Student: How does a nanobody grip a surface where charged side chains lie among aromatic rings? Burying a charge without a partner is costly, but leaving the rings uncovered wastes a chance to pack. The target is a bacterial sulfotransferase domain-containing protein.

Target: MSFKDIISIHGVPRSGTTWLGQIIDSSPNVRYKYQPLFSYAFKNRICLDSTKNEILEFYSTLYNYSDDFLDQIKQKESGTYPIFTKKNDYPSFLVTKMVRYHYLIPHLIKVLENIKFIFIVRNPCGSLNSWKNAPREFNKDLWDFHEQWEFGQCRNNFRPEEYFGYHKWKEATKLFLEMEQSHAKNVLLIRYEDLVRNPLSITQDLYKFCGFELTNQTKEFIRKSTSIKQDDVYSVFKGKKNVNDWRGDLDEHIVSYVYEDLKNTDFERFL

Starting nanobody: EVQLVESGGGLVQAGGSLRLSCVASGITSSRYAMAWYRQPPGNERDWVATIGLSSTAYADSVKGRFTVSRDNAKNTLYLQMNSLEPEDTATYYCWDSLNNIWGQGTLVTVSS

Predicted structure:
Amino acid sequence: MSFKDIISIHGVPRSGTTWLGQIIDSSPNVRYKYQPLFSYAFKNRICLDSTKNEILEFYSTLYNYSDDFLDQIKQKESGTYPIFTKKNDYPSFLVTKMVRYHYLIPHLIKVLENIKFIFIVRNPCGSLNSWKNAPREFNKDLWDFHEQWEFGQCRNNFRPEEYFGYHKWKEATKLFLEMEQSHAKNVLLIRYEDLVRNPLSITQDLYKFCGFELTNQTKEFIRKSTSIKQDDVYSVFKGKKNVNDWRGDLDEHIVSYVYEDLKNTDFERFL
Amino acid sequence: EVQLVESGGGLVQAGGSLRLSCVASGITSSRYAMAWYRQPPGNERDWVATIGLSSTAYADSVKGRFTVSRDNAKNTLYLQMNSLEPEDTATYYCWDSLNNIWGQGTLVTVSS
Repeated sequence: MSFKDIISIHGVPRSGTTWLGQIIDSSPNVRYKYQPLFSYAFKNRICLDSTKNEILEFYSTLYNYSDDFLDQIKQKESGTYPIFTKKNDYPSFLVTKMVRYHYLIPHLIKVLENIKFIFIVRNPCGSLNSWKNAPREFNKDLWDFHEQWEFGQCRNNFRPEEYFGYHKWKEATKLFLEMEQSHAKNVLLIRYEDLVRNPLSITQDLYKFCGFELTNQTKEFIRKSTSIKQDDVYSVFKGKKNVNDWRGDLDEHIVSYVYEDLKNTDFERFL
Repeated sequence: EVQLVESGGGLVQAGGSLRLSCVASGITSSRYAMAWYRQPPGNERDWVATIGLSSTAYADSVKGRFTVSRDNAKNTLYLQMNSLEPEDTATYYCWDSLNNIWGQGTLVTVSS
């Protein structure tokens, strides 16, 4: 393989994974691929039964493959995502961003041993409210958020690899906490709210964990993404972010239910 | 290790009823969803019903006829199936979200 290391970024939808992904992609030594197992080219390419050789072949093929979805070409052309021109000719790191397929993480660590994971977790009320307000991911014309918030059944289409809704947030977060405890050398878990409050400091920690050098390209992207505001819920250029923007917008019954359900659990650290 | 064991399947006449059980041998939690899926002969696995902390949800094809419930003290998930139709013939699987595991399935055959 022409690269040395694999890093996979995981979080449920609407947890800041796209912004984190662009922070990581700003490294000159990173080749970044967007949601490969959901892409047309690699849909379901690996599963729990996949052998080490099949998994290595998948990553080798992915490193050398480009298309509009994997490389986010339309978003870059529209300016909702940045274009990073300072890149090594043969980046040593293959990085994937995943909001799906989190259940594969234990198998991937077992098989590859040197793979690293970055987990990002957002207050579930924040993720739920962001999903409610994301028109490509929540169809307000056909779906009722009061019916969908817990299971996400219309968006997930009952597929185990999909992670919308409160119960899928708990499923994913439980797995992330277990992997953090059992595989600390392979895992860095961050809170979305900490990344918002201290983006440069958290990025320095992420870069140290990954083995990346922090460059001006990364510093400039952090500055732009936190100072330039685009009126598009899918842009990474959000200006000054408010981690509490869901308060007063998400139904108070849902907030009360979530806070009571997570009280006195390991999840309470994310509230 | 957690295992899920389904039971209660069998042969039943159209219009009849069955109750399926799924017993978990290990740690589960009522804070996490559990679900029933089914796989008709020669077809893909389809979702049937889910029970979570505060609510239940059903596939359109079974609403009003099937009821999912759980007994946390017995670590058991149930599916009460009424007004069975030949189209309900399938292997029924239990799924647990905490452990992300499936049972081995129990066959339901609905005769005309």

Tutor: Every structure and outcome here is predicted, and none is measured. Numbering runs sequentially along each chain, not by an antibody scheme. Each round makes substitutions in the parent, the best nanobody so far.

Student: What comes of Ala33 to Arg in CDR1, with Thr50 to Glu and Ile51 to Val in CDR2?

Tutor: Predicted binding is weaker, with no reliable pose. Ala33 lies against the target's His167 and Thr50 against its Phe151, which Ile51 only grazes. Charges may fit poorly against those rings.

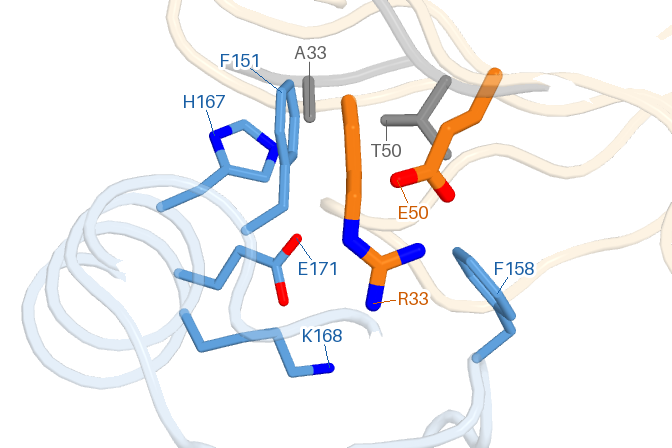
Ala33 to Arg and Thr50 to Glu near target Phe151 and His167, with old side chains gray, new ones orange and target residues blue. Each close-up shows one of several predicted models, with close polar atoms joined by dashes; the text goes by what most predictions agree on, which may be fewer bonds.

Student: And Ser54 to Ile with Ser55 to Val, in CDR2?

Tutor: The modelled interaction gets weaker, and the pose is uncertain. Both serines hydrogen-bond to the target's Glu150, and removing both hydroxyls at once may be costly in this parent.

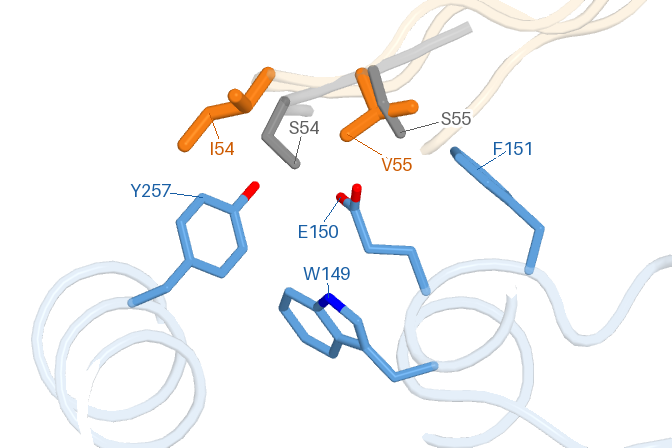
Ser54 to Ile and Ser55 to Val near target Glu150 and Tyr257.

Student: Leu53 to Ala in CDR2, with Ser97 to Trp in CDR3?

Tutor: That is less likely to bind, by the model, and has no dependable placement. Alanine probably forfeits leucine's packing on the target's Tyr257 and Asp261, while tryptophan adds bulk near its Glu171.

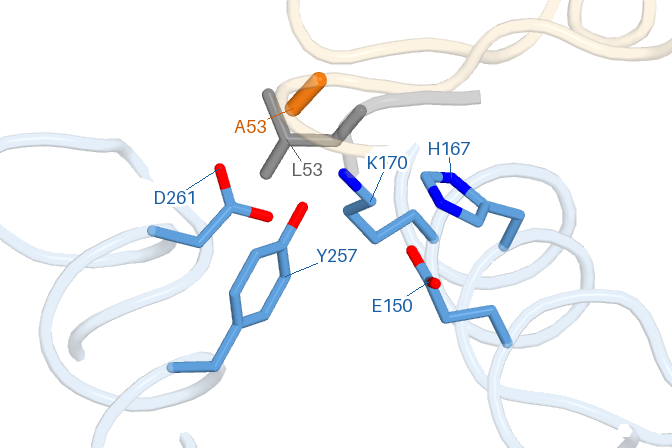
Leu53 to Ala near target Tyr257 and Asp261.

Student: Gly52 to Leu and Leu53 to Phe?

Tutor: Predicted binding is weaker, without a trustworthy pose. Gly52 skims the target's Glu150, Phe151 and His167, so two larger side chains could crowd CDR2.

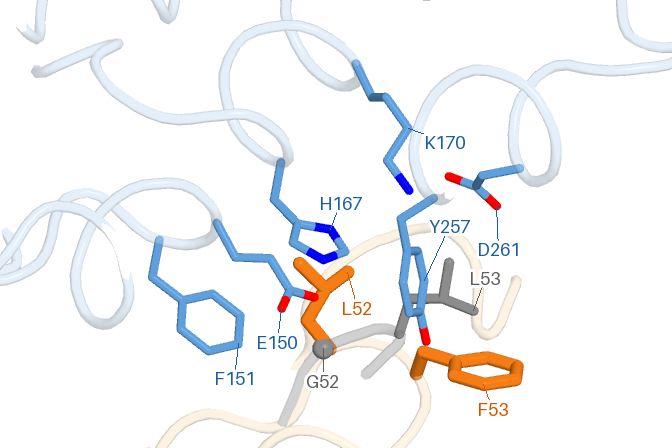
Gly52 to Leu and Leu53 to Phe, overlaid on the parent's pose near target Glu150 and His167.

Student: Tyr32 to Phe in CDR1, with Leu98 to Phe in CDR3?

Tutor: The modelled interaction gets much stronger, making this the parent. Phe32 keeps tyrosine's packing on the target's Lys170, Lys174 and Phe267. Phe98 still lies against that Lys174 and adds a backbone hydrogen bond to it. Rings may suit lysine's long hydrocarbon stem, though the two substitutions' effects are not separated.

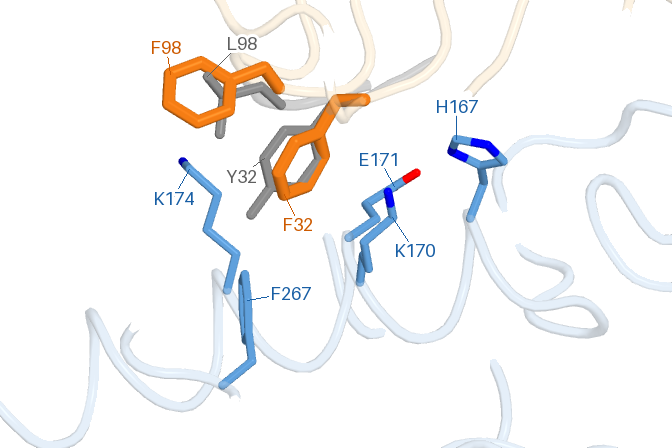
Tyr32 to Phe and Leu98 to Phe near target Lys170, Lys174 and Phe267.

Student: What about Asn100 to Pro in CDR3?

Tutor: Predicted binding is stronger, and proline stays. Asparagine only brushes the target's Tyr103, whereas proline packs against it and Glu171, perhaps also stiffening the loop. The nanobody's framework Glu44 gains a salt bridge to the target's Arg159.

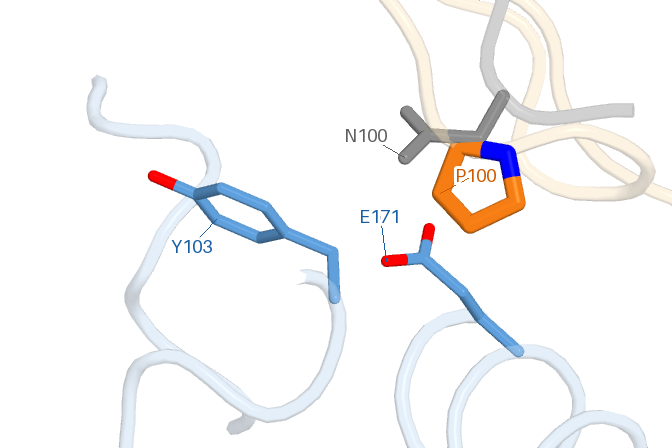
Asn100 to Pro near target Tyr103 and Glu171.

Student: Thr50 to Met, Ser54 to Val and Thr56 to Ile, all in CDR2?

Tutor: This is more likely to bind, by the model, and all three carry forward. Met50 extends from the target's Phe151 to Phe158 and His167. Ser54 hardly touches the target's Tyr257 in the parent, but Val54 packs on it and Trp149, with a backbone bond to Glu150. Position 56 stays peripheral. Better coverage of the rings plausibly outweighs losing the Glu44 salt bridge.

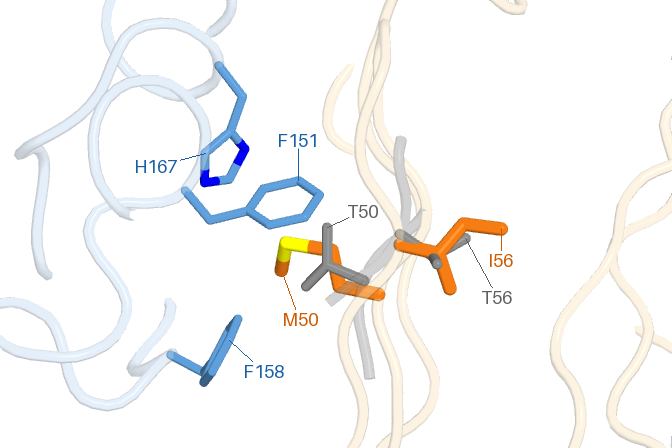
Thr50 to Met and Thr56 to Ile near target Phe151, Phe158 and His167.

Student: Arg31 to Phe, in CDR1?

Tutor: Predicted binding is far weaker. Phenylalanine keeps the backbone bond to the target's Lys170 and packs widely, including on Leu262 and Phe267. But arginine's salt bridge and hydrogen bond to the target's Asp261 vanish, suggesting that packing cannot replace this charge pair.

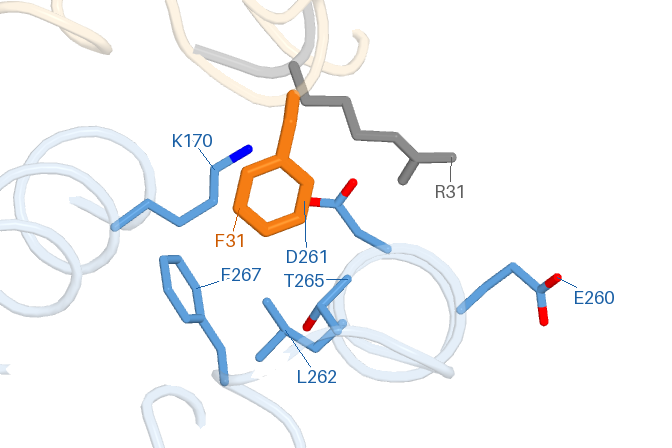
Arg31 to Phe near target Lys170, Asp261 and Phe267.

Student: Leu53 to Ile with Ser55 to Leu?

Tutor: The modelled interaction gets much weaker. Ile53 touches the target's His167 instead of Asp261 and loses its backbone bond to Glu150. Leu55 loses serine's side-chain bond to that glutamate. Either loss could matter.

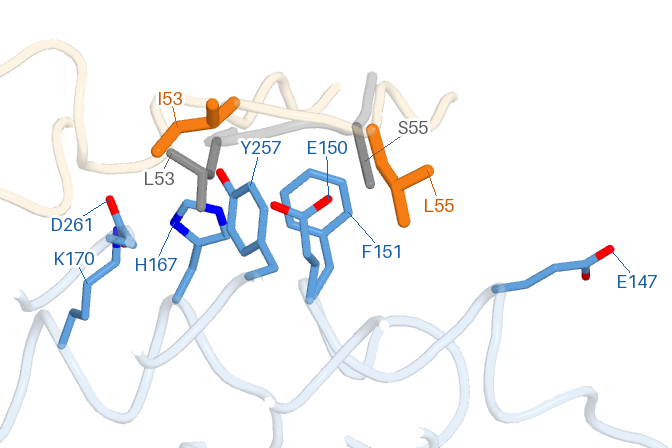
Leu53 to Ile and Ser55 to Leu near target Glu150, His167 and Asp261.

Student: Leu53 to Phe, Ser97 to Glu and Pro100 to Asp?

Tutor: It is far less likely to bind, by the model, and no convincing pose emerges. Ser97 hydrogen-bonds to the target's Glu171 and Pro100 packs on it, so two acids there may be repelled. Phe53 may also fit badly.

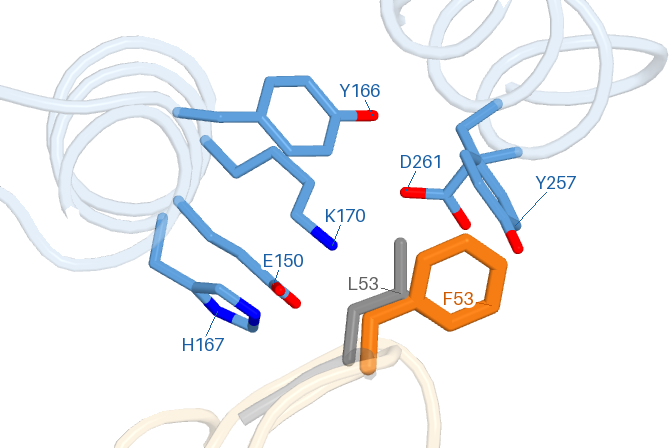
Leu53 to Phe near target Glu150, Tyr257 and Asp261.

Student: Leu53 to His, with Trp95 to His in CDR3?

Tutor: Predicted binding is weaker. His53 merely grazes the target's Tyr257, and the nanobody's residues 53 to 55 all lose their backbone bonds to Glu150, as though CDR2 is unseated. His95 gives up tryptophan's packing on the target's Pro160.

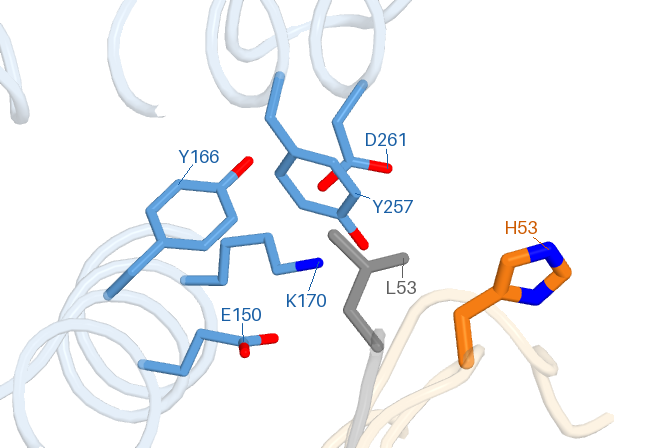
Leu53 to His near target Glu150, Tyr257 and Asp261.

Student: Ser55 to Val and Trp95 to Asn?

Tutor: The modelled interaction gets far weaker. Val55 cannot make serine's side-chain bond to the target's Glu150, and Asn95 finds no lasting partner. The nanobody's Arg31 also loses its salt bridge and Phe32 some packing, so the disturbance seems to spread.

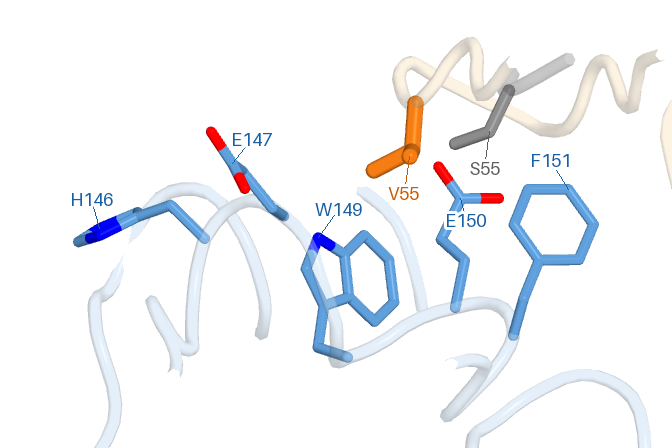
Ser55 to Val near target Glu150 and Phe151.

Student: Asn99 to Tyr, in CDR3?

Tutor: Predicted binding is much weaker. Neither residue touches the target steadily. The nanobody's Met50 slips off the target's Phe158, but the contacts don't explain so large a drop.

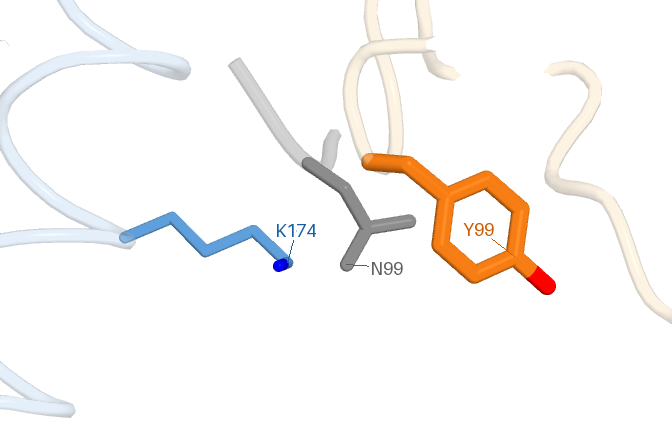
Asn99 to Tyr, with target Lys174.

Student: Arg31 to Tyr and Pro100 to Arg?

Tutor: By the model it is much less likely to bind, with no credible pose. Tyrosine cannot form the salt bridge to the target's Asp261, though losing proline's fit against Glu171 may contribute.

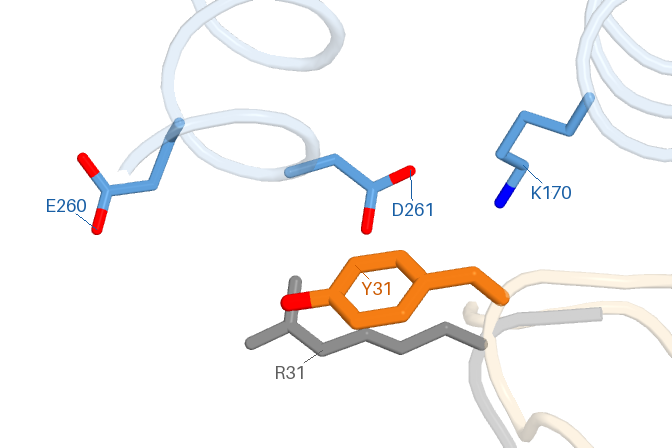
Arg31 to Tyr, overlaid on the parent's pose near target Lys170 and Asp261.

Student: Phe32 back to Tyr, with Ser55 to Ala?

Tutor: The modelled interaction gets weaker. Tyr32 keeps the same partners, while Ala55 retains its backbone bond to the target's Glu150 but loses the side-chain bond and packing there. The contacts point to position 55, without clearing tyrosine.

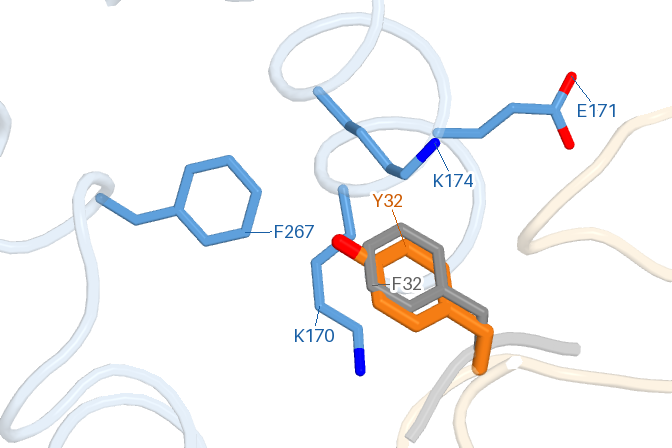
Phe32 to Tyr near target Lys170, Lys174 and Phe267.

Student: Ala33 to Leu, Val54 to Lys and Ser55 to Trp?

Tutor: Predicted binding is far weaker, and the pose is unresolved. All three add bulk where small residues meet the target's His167, Trp149 and Glu150, so crowding is plausible.

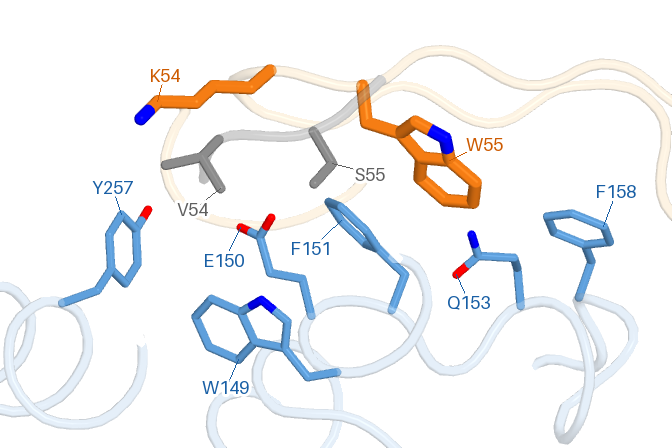
Val54 to Lys and Ser55 to Trp near target Trp149, Glu150 and Tyr257.

Student: Ser55 to Met with Trp95 to Tyr?

Tutor: The modelled interaction gets stronger, and both are kept. Met55 gives up serine's side-chain bond but holds the backbone bond to the target's Glu150 and extends its packing to Glu147 and Trp149. An unbranched, flexible chain may reach where valine and leucine do not. Tyr95 trades packing on the target's Pro160 for a hydrogen bond to Glu171, and the nanobody's Glu44 regains its salt bridge. Either substitution could be responsible.

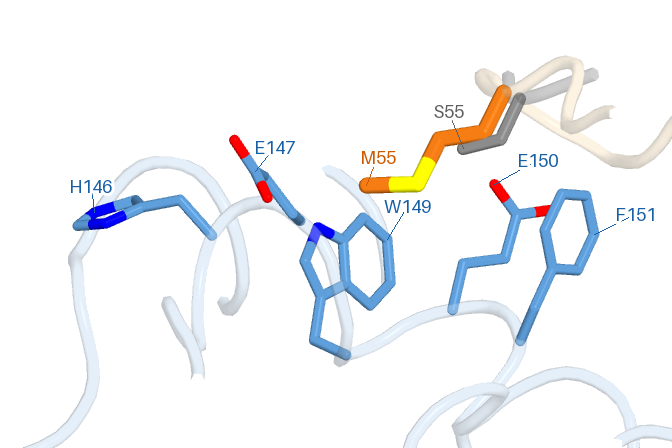
Ser55 to Met near target Glu147, Trp149, Glu150 and Phe151.

Student: Which design is best overall?

Tutor: That one, with a confidently modelled interface and far stronger predicted binding than the start. It carries Phe32, Met50, Val54, Met55, Ile56, Tyr95, Phe98 and Pro100.

Final nanobody: EVQLVESGGGLVQAGGSLRLSCVASGITSSRFAMAWYRQPPGNERDWVAMIGLVMIAYADSVKGRFTVSRDNAKNTLYLQMNSLEPEDTATYYCYDSFNPIWGQGTLVTVSS

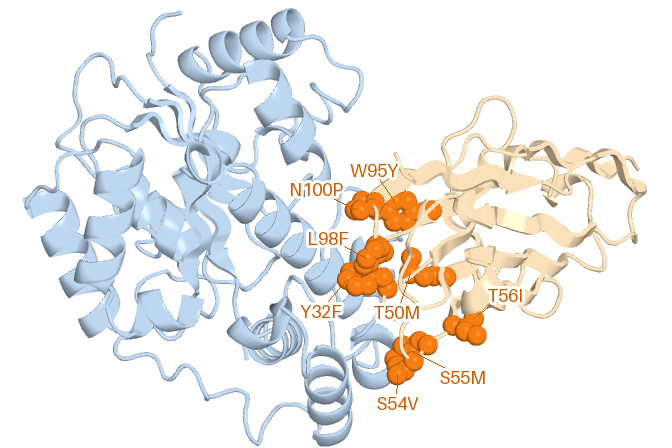
The final complex, target pale blue and nanobody pale orange, with side chains that differ from the start as orange spheres.

Student: So what does this target want from a binder?

Tutor: The predictions favor partners for its charges and nonpolar cover for its rings. Keep Arg31 paired with the target's Asp261, and Tyr95 and Ser97 hydrogen-bonded to its Glu171, with Pro100 alongside. Phe32 and Phe98 suit the target's lysine stems. In CDR2, Met50, Val54 and Met55 cover the target's Phe151, Tyr257 and Trp149, while backbone bonds from positions 53 to 55 hold its Glu150.

They disfavor aromatics at 31 and tyrosine at 99. With less certainty, since these changes come in combinations, they argue against replacing Leu53, adding bulk at 33 or 52, and placing acids beside the target's Glu171.